Q: What surface of the target does the binder cover, and what are the starting sequences?

A: A nanobody covers strands of an HNH endonuclease from Microthrixaceae, along with a neighbouring helix and loops. All structures and binding effects here are computed estimates that experiments would have to confirm.

Q: The target is: MAMETLSEAMTRLERDGYTESVAAHDDGLLHCSGCDAVCDPHDLTIDEVVRFEGDSNPDDEAVLFALNCGEHKSLYAVAFGPDTPPNDVAAVRALTKRHRDG

The starting nanobody, numbered sequentially rather than by an antibody scheme, is: QVQLQESGGGLVQAGGSLRLSCAASGRTAFIRAMGWFRQAPGKEREFVAAIETTYGRTNYADSVKGRFTISRDNAKNTVYLQMNSLKPEDTAVYYCAASFVASARGYYDYWGQGTQVTVSS

Predicted complex (target, then binder):
């Protein structure tokens, strides 16, 4: 019934072991914020994709990826829009292609 | 999940300086951007400045460029807004904001309670 919010999804996934956060860097890779892990968006496991649409406008969408790259379970959150940094656009494109194929 | 606490607001004479601080606690490893917004009485909340956590990219509203500087202490999950050459029109409640999403001016999910800055002439 109730739609899951971004915060609720992150809390749920944290309970499932996705306790790291990653960010897209200029090298085309996803870097852990609190550790030394580096994940290649072309060479990892996507365990879950959660999409969040606003009640009003599809252009306000956010996407949460639950990722596993080796021994590191991590979360990657990105909002779609004209202000999305190019590094995040490239990472989302790579992840979306891989998830689509699964 | 993220709590933000502003400090450093107050009353200052025109031409003076003030430094705002915002300490983040809770789920801070997920923060991708922090920034400052302000709202004067009877006006809409407006963007002031933001800093991204990965490369430290900064953005400023045109009205504050050259006068305000945003900076960040990653080890303490704290951002600062150094406000120089203050003008009466800078009078507002200043809000700290944080986002889990990579966007320079975009999607901010968490907000502080605000700190009053009053610039007298």
């Amino acid at each position: 019934m109730a739609m899951e919010t971004l915060s609720e999804a992150m809390t749920r996934l944290e309970r499932d072991g996705y306790t790291e956060s990653v960010a897209a860097h200029d090298d085309g890779l996803l870097h852990c914020s609190g550790c030394d892990a580096v994940c290649d968006p072309h060479d990892l496991t996507i365990d879950e994709v959660v999409r969040f649409e606003g009640d009003s406008n599809p252009d306000d969408e956010a996407v949460l990826f639950a990722l596993n790259c080796g021994e590191h379970k991590s979360l990657y959150a990105v909002a779609f829009g004209p202000d999305t940094p190019p590094n995040d656009v490239a990472a989302v494109r790579a992840l979306t292609k891989r998830h689509r194929d699964g | 999940q993220v709590q933000l606490q502003e400090s450093g607001g107050g009353l200052v004479q025109a031409g003076g300086s003030l430094r705002l601080s915002c300490a983040a606690s809770g789920r801070t490893a997920f923060i991708r951007a922090m920034g400052w917004f302000r709202q004067a009485p009877g006006k809409e909340r407006e963007f002031v400045a933001a800093i991204e956590t990965t490369y430290g990219r900064t953005n400023y509203a045109d009205s504050v460029k050259g006068r305000f500087t945003i900076s960040r202490d990653n080890a303490k999950n704290t951002v600062y807004l150094q406000m120089n050459s203050l003008k009466p029109e800078d009078t507002a409640v200043y809000y700290c904001a944080a986002s889990f999403v990579a966007s320079a001016r975009g999607y901010y999910d968490y907000w502080g309670q605000g700190t009053q800055v009053t610039v007298s002439s």

Each variant is compared with the baseline, the best design so far. The binder's R27, in CDR1, forms a salt bridge with the target's E14. What does R27Y do to predicted affinity?

A: Lowers it. The variant has no reliable modelled pose. Tyrosine cannot supply the positive charge that pairs with E14, which probably explains the loss.

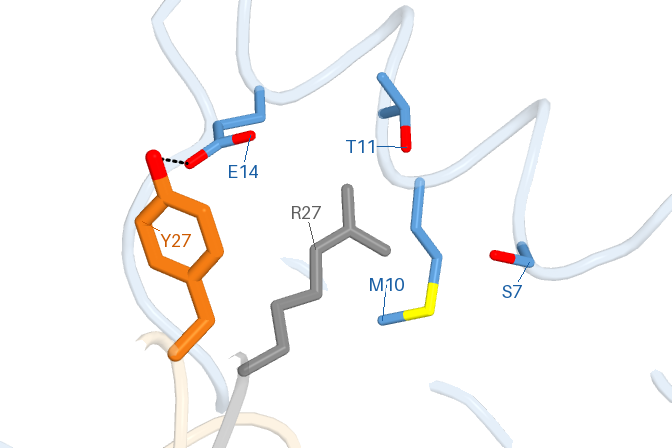
R27Y near the target's M10 and E14, with the old side chain gray, the new one orange and target residues blue. Throughout, dashed lines are the polar contacts of just the one model drawn; the discussion ignores those that don't recur across predictions.

Q: The binder's R32 lies against the target's A23 and pairs with D88, while A102 contacts P85 and D109 grazes L6. What's the predicted outcome of R32Y+A102Y+D109L?

A: A reduction, again without a dependable pose. Losing the salt bridge or crowding the interface with tyrosines could be responsible, but the replacements cannot be judged separately.

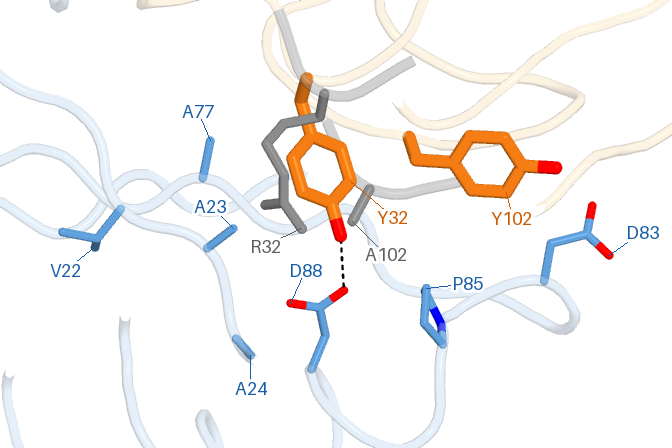
R32Y and A102Y with the target's A23, A77, P85 and D88.

Q: Is predicted binding preserved with D109A alone, given that light contact with the target's L6?

A: Yes, essentially preserved. Alanine makes no lasting contact, and the binder's Y107 gains a hydrogen bond to the target's D60 backbone. The aspartate seems to contribute little, and the baseline stays.

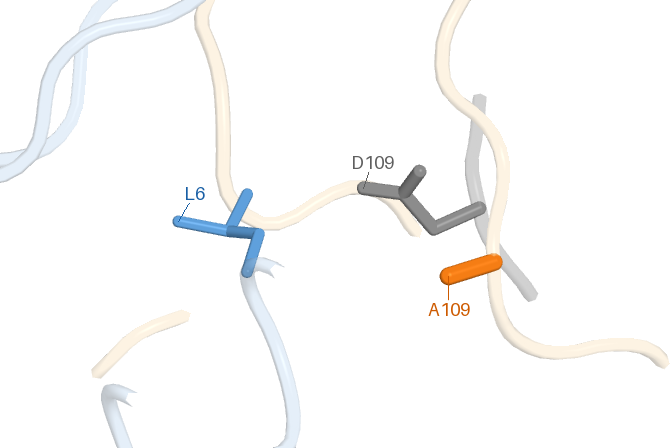
D109A beside the target's L6.

Q: The binder's R57, Y107 and D109 only brush the target's P85, D60 and L6, respectively. Would R57K+Y107L+D109Q be expected to give me a better binder?

A: No, an equivalent one. K57 has no steady contact, L107 skims D60 and A62, and Q109 skims L6. Marginal contacts apparently give way to equally marginal ones.

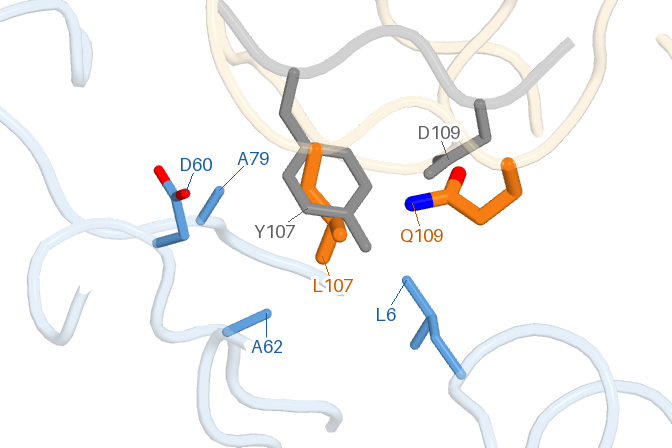
Y107L and D109Q with the target's L6, D60, A62 and A79.

Q: Does R57G, removing the CDR2 side chain that grazes the target's P85, enhance modelled binding?

A: No, it is about the same. Glycine makes no steady contact, suggesting that this arginine does little for the starting interface.

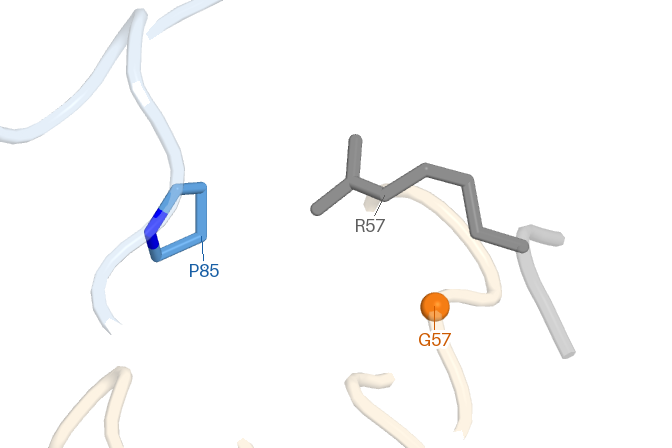
R57G beside the target's P85.

Q: The binder's Y107, in CDR3, hardly reaches the target's D60. Tell me what Y107W does to predicted affinity.

A: Raises it, making this the baseline. Tryptophan lies against the target's F52, E53, G54, D60, E61 and A62. The binder's A102 also gains contact with V78 and a backbone hydrogen bond to A77. The broader ring probably covers a patch that tyrosine cannot span.

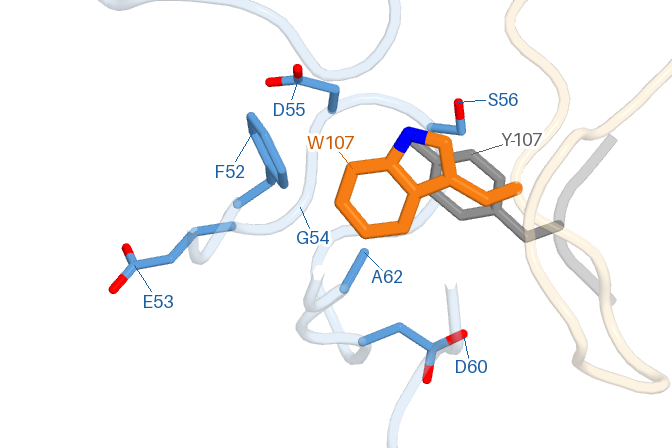
Y107W with the target's F52, E53, G54, D60 and A62.

Q: Besides those W107 and A102 contacts, the binder's V101 rests on the target's A77, V78 and A79. What's the computed outcome of V101F+A102V+W107L?

A: A large reduction, with no trustworthy pose. Bulkier residues may crowd the strand while leucine gives up the ring's coverage, though no single replacement can be blamed.

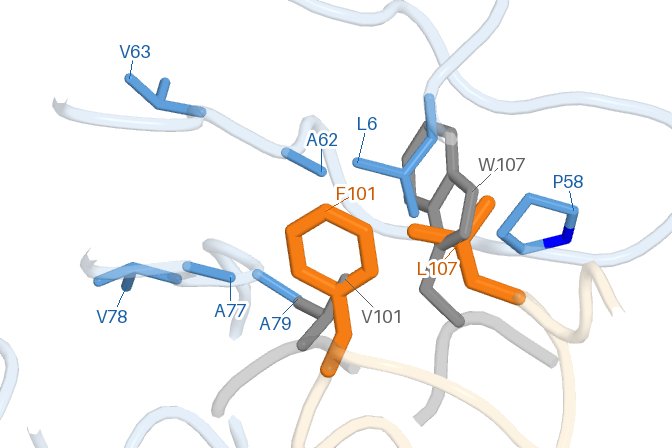
V101F and W107L with the target's A62, A77, V78 and A79.

Q: The binder's R32 now hydrogen-bonds to the target's S21 and V22 backbone and contacts A23. A102 sits against A77 and V78, and G106 has no steady partner. Is predicted binding preserved in R32K+A102S+G106R?

A: Preserved and improved, so all three enter the baseline. K32 keeps the V22 and A23 contacts, S102 touches the target only lightly, and R106 forms a salt bridge with D60. The binder's D109 also meets S7. The new charge pair suits this acidic loop and may drive the gain, but its effect is not isolated.

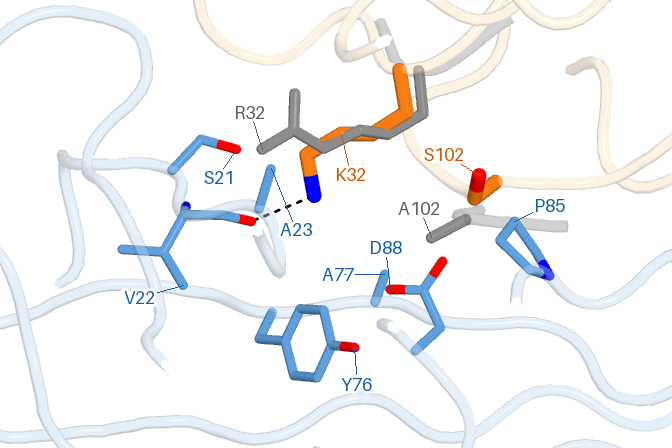
R32K and A102S with the target's V22, A23, A77, P85 and D88.

Q: The binder's Y55 contacts the target's H25 and hydrogen-bonds to D26, R57 skims P85 and P86, and F100 rests on M10. Would Y55F+R57P+F100A give me a better binder, as modelled?

A: No, a much worse one. F55 still contacts H25 and D26 but loses the hydrogen bonds, P57 has no steady contact, and A100 still meets M10. The missing hydroxyl, a proline-constrained backbone or reduced hydrophobic bulk could each contribute.

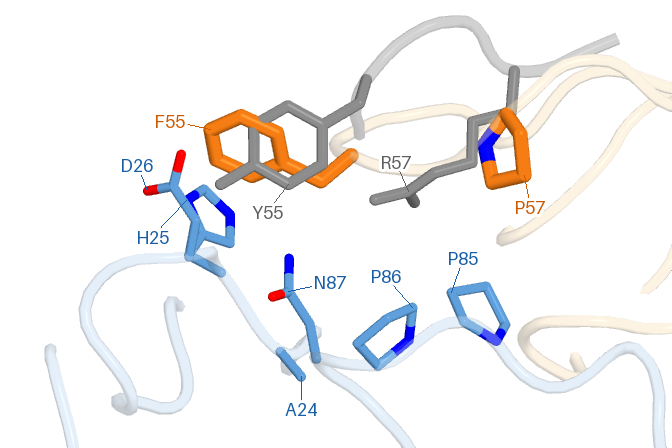
Y55F and R57P with the target's H25, D26, P85 and P86.

Q: The binder's A104, in CDR3, has no steady target contact. Does A104P enhance predicted binding?

A: No, it reduces it. Proline reaches the target's D83 and the binder's S102 gains P85, while V101 loses L6. The contacts don't clearly explain the drop, though proline may restrict the loop's shape.

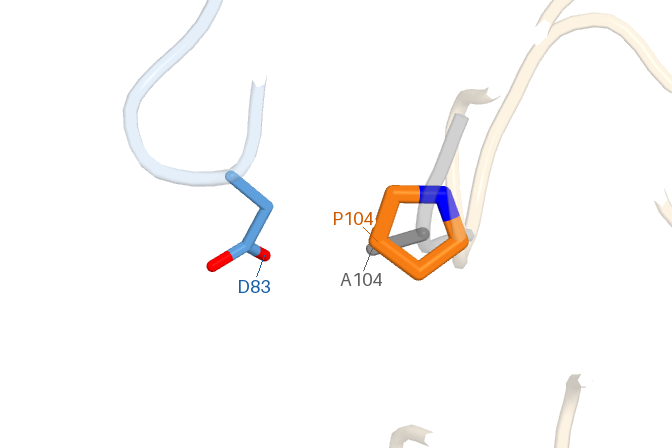
A104P beside the target's D83.

Q: In this baseline, the binder's W107 contacts the target's L6, F52, E61 and A62. What does W107L alone do to predicted affinity?

A: Lowers it sharply. Leucine contacts D60 and A79 instead, and the binder's F30, V101 and D109 each lose a contact. Being hydrophobic is apparently insufficient without the large ring.

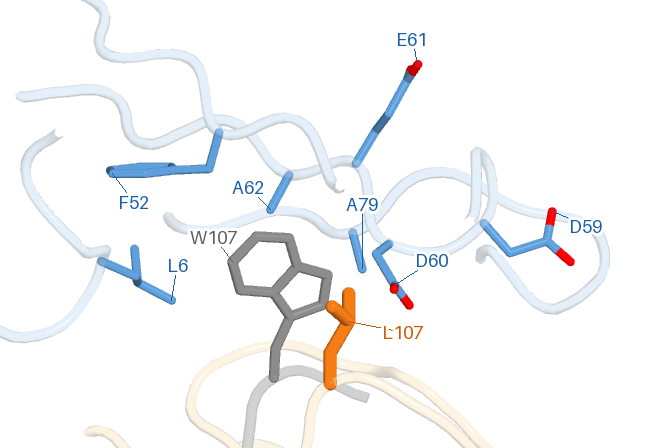
W107L with the target's L6, F52, D60, E61, A62 and A79.

Q: The binder's F30, in CDR1, nestles among the target's M10, T19, E20, S21 and L75. What's the predicted outcome of F30I?

A: A large reduction. Isoleucine only grazes S21, and new contacts from the binder's F100 to L6 and S7 don't compensate. The shorter, branched side chain probably cannot fill the space between helix and strands.

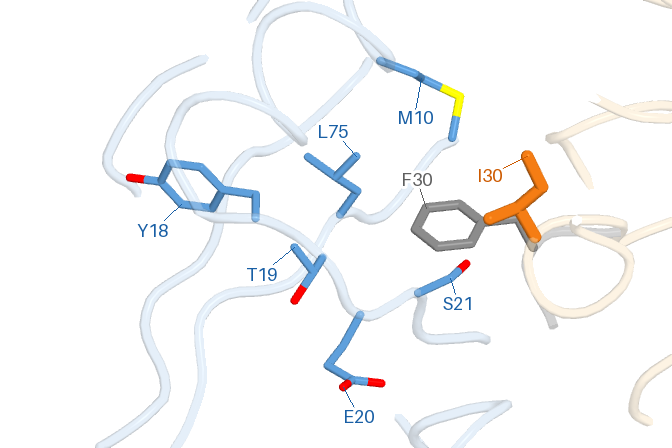
F30I with the target's M10, T19, E20, S21 and L75.

Q: The binder's T54, in CDR2, lies against the target's H25. Is modelled binding preserved with T54V?

A: Yes, and improved, so it joins the baseline. Valine contacts A23 instead. The binder's Y55 leaves H25 and D26 and hydrogen-bonds to the A24 backbone, while A29 gains a hydrogen bond to S21 and K32 one to the A77 backbone. Exchanging a hydroxyl for a methyl likely suits the nonpolar A23 and lets the loops settle differently.

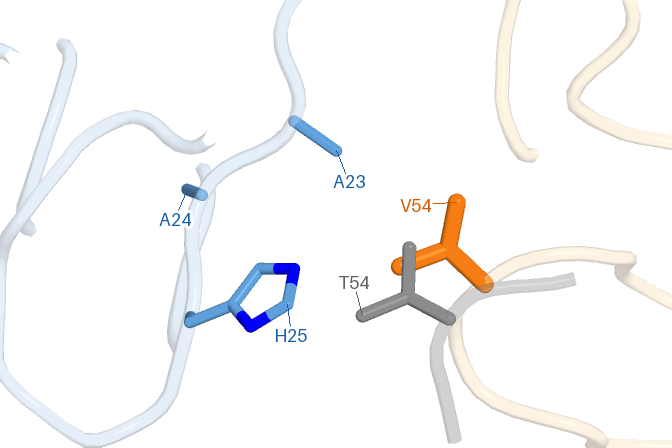
T54V with the target's A23, A24 and H25.

Q: The binder's S102 now rests on the target's P85. Would ordering S102D be expected to give me a better binder?

A: No, a worse one. Aspartate keeps the P85 contact but brings a negative charge close to the target's D88, so repulsion is the likely cause.

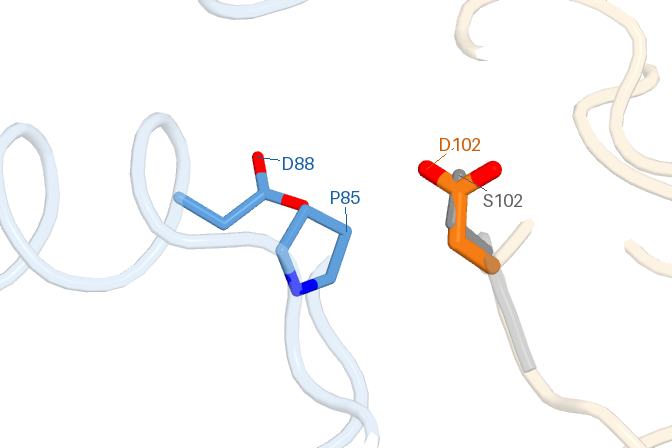
S102D with the target's P85 and D88.

Q: The binder's F100 contacts the target's M10. Does F100L enhance predicted binding?

A: No, it greatly reduces it. Leucine touches L6 and S7 as well as M10, but the binder's A29 loses its bond to S21, and K32 loses A23 and A77. The aromatic ring may help position the loops, so touching more of the helix need not help.

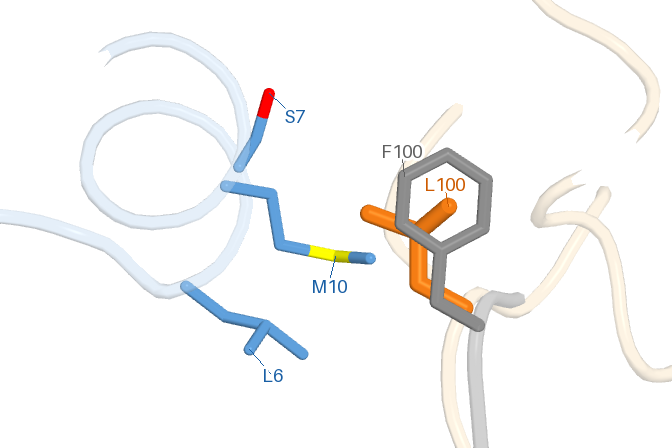
F100L with the target's L6, S7 and M10.

Q: The binder's W107 now covers the target's F52, E53, G54, E61 and A62. Tell me what W107N does to computed affinity.

A: Lowers it. Asparagine merely brushes D60 and A79, while the binder's R106 loses packing against D60 and K32 its bond to A77. This small polar side chain presumably leaves the patch uncovered.

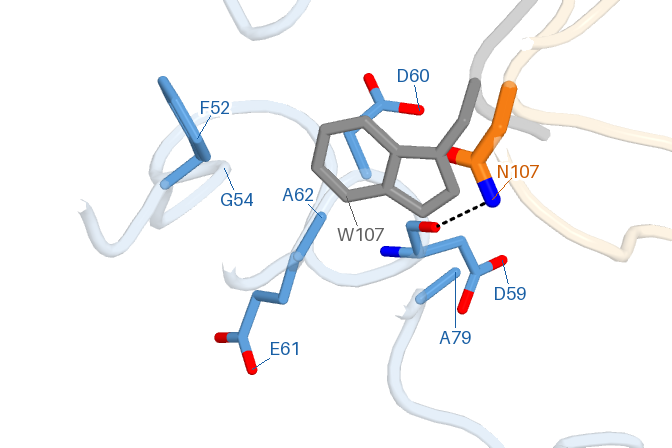
W107N with the target's F52, D60, E61, A62 and A79.

Q: The binder's A29 hydrogen-bonds through its backbone to the target's S21. What's the predicted outcome of A29F?

A: A large reduction. Phenylalanine contacts S33 and G34, its backbone bonds to S33 instead, and the binder's K32 loses its bond to A77. The added bulk probably displaces CDR1.

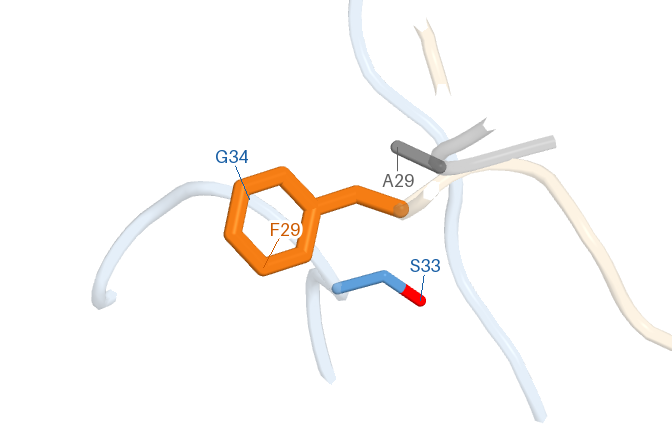
A29F with the target's S33 and G34.

Q: The patch under the binder's W107 includes the target's acidic E53 and E61. Is predicted binding preserved in W107K?

A: No, it's reduced. Lysine contacts D60 and hydrogen-bonds to it through its own backbone, but forms no salt bridge and gives up the ring's contacts. Coverage seems to matter more here than complementary charge.

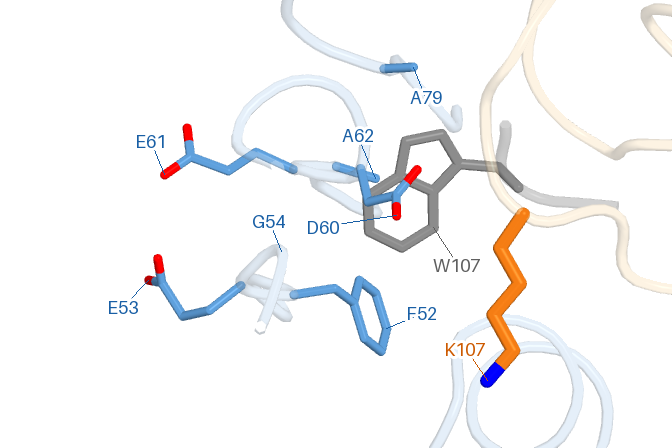
W107K with the target's F52, E53, D60, E61 and A62.

Q: The binder's Y55 now lies against the target's P85, N87 and D88, hydrogen-bonding to D88 and the A24 backbone. Would Y55D give me a better binder, as modelled?

A: No, a worse one. Aspartate has no steady contact, and the binder's A29 and K32 lose bonds to S21, V22 and A77, despite some gains elsewhere. It is probably too short to replace the ring, and its charge ill suits D88.

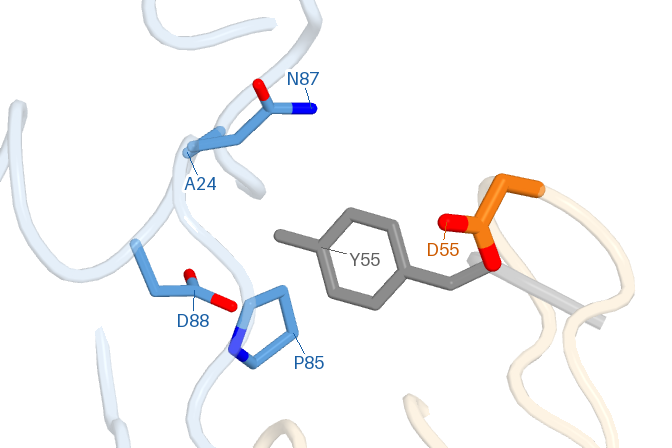
Y55D with the target's A24, P85, N87 and D88.

Q: Which design is best overall?

A: The one carrying R32K+T54V+A102S+G106R+Y107W. It is predicted to bind far better than the start, with moderate confidence in the modelled interface.

Its sequence is: QVQLQESGGGLVQAGGSLRLSCAASGRTAFIKAMGWFRQAPGKEREFVAAIETVYGRTNYADSVKGRFTISRDNAKNTVYLQMNSLKPEDTAVYYCAASFVSSARRWYDYWGQGTQVTVSS

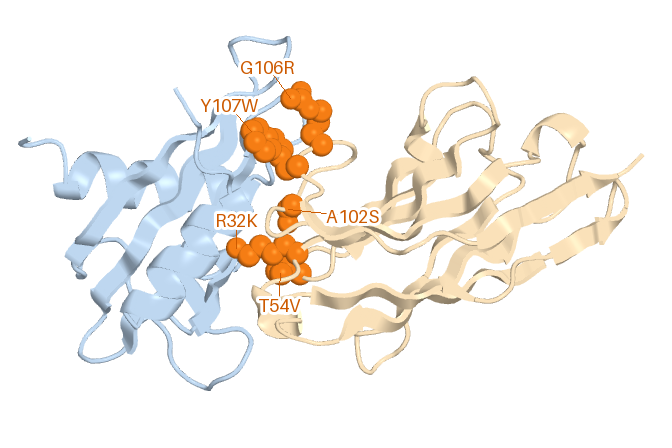
The final complex, with the target pale blue, the binder pale orange and side chains that differ from the start as orange spheres.

Q: What does this target want from a binder?

A: The predictions favor aromatic side chains at four binder positions: F30 between the target's M10 and L75, F100 on M10, W107 across F52 and A62, and Y55 by P85, with its hydroxyl available for hydrogen bonding. Small nonpolar residues suit the strands, with V54 on the target's A23 and V101 along A77 to A79, while a small A29 allows the backbone bond to S21.

They also favor positive charge at binder position 27, facing the target's E14. R106 opposite D60 and K32 bonding to the strand backbones fit well, though their benefit appears only together with S102. Positions 57 and 109 look tolerant, at least in the starting design.

The predictions argue against shrinking those aromatics, adding bulk at 29, putting proline at 104, or placing acidic residues at 55 or 102, near the target's D88.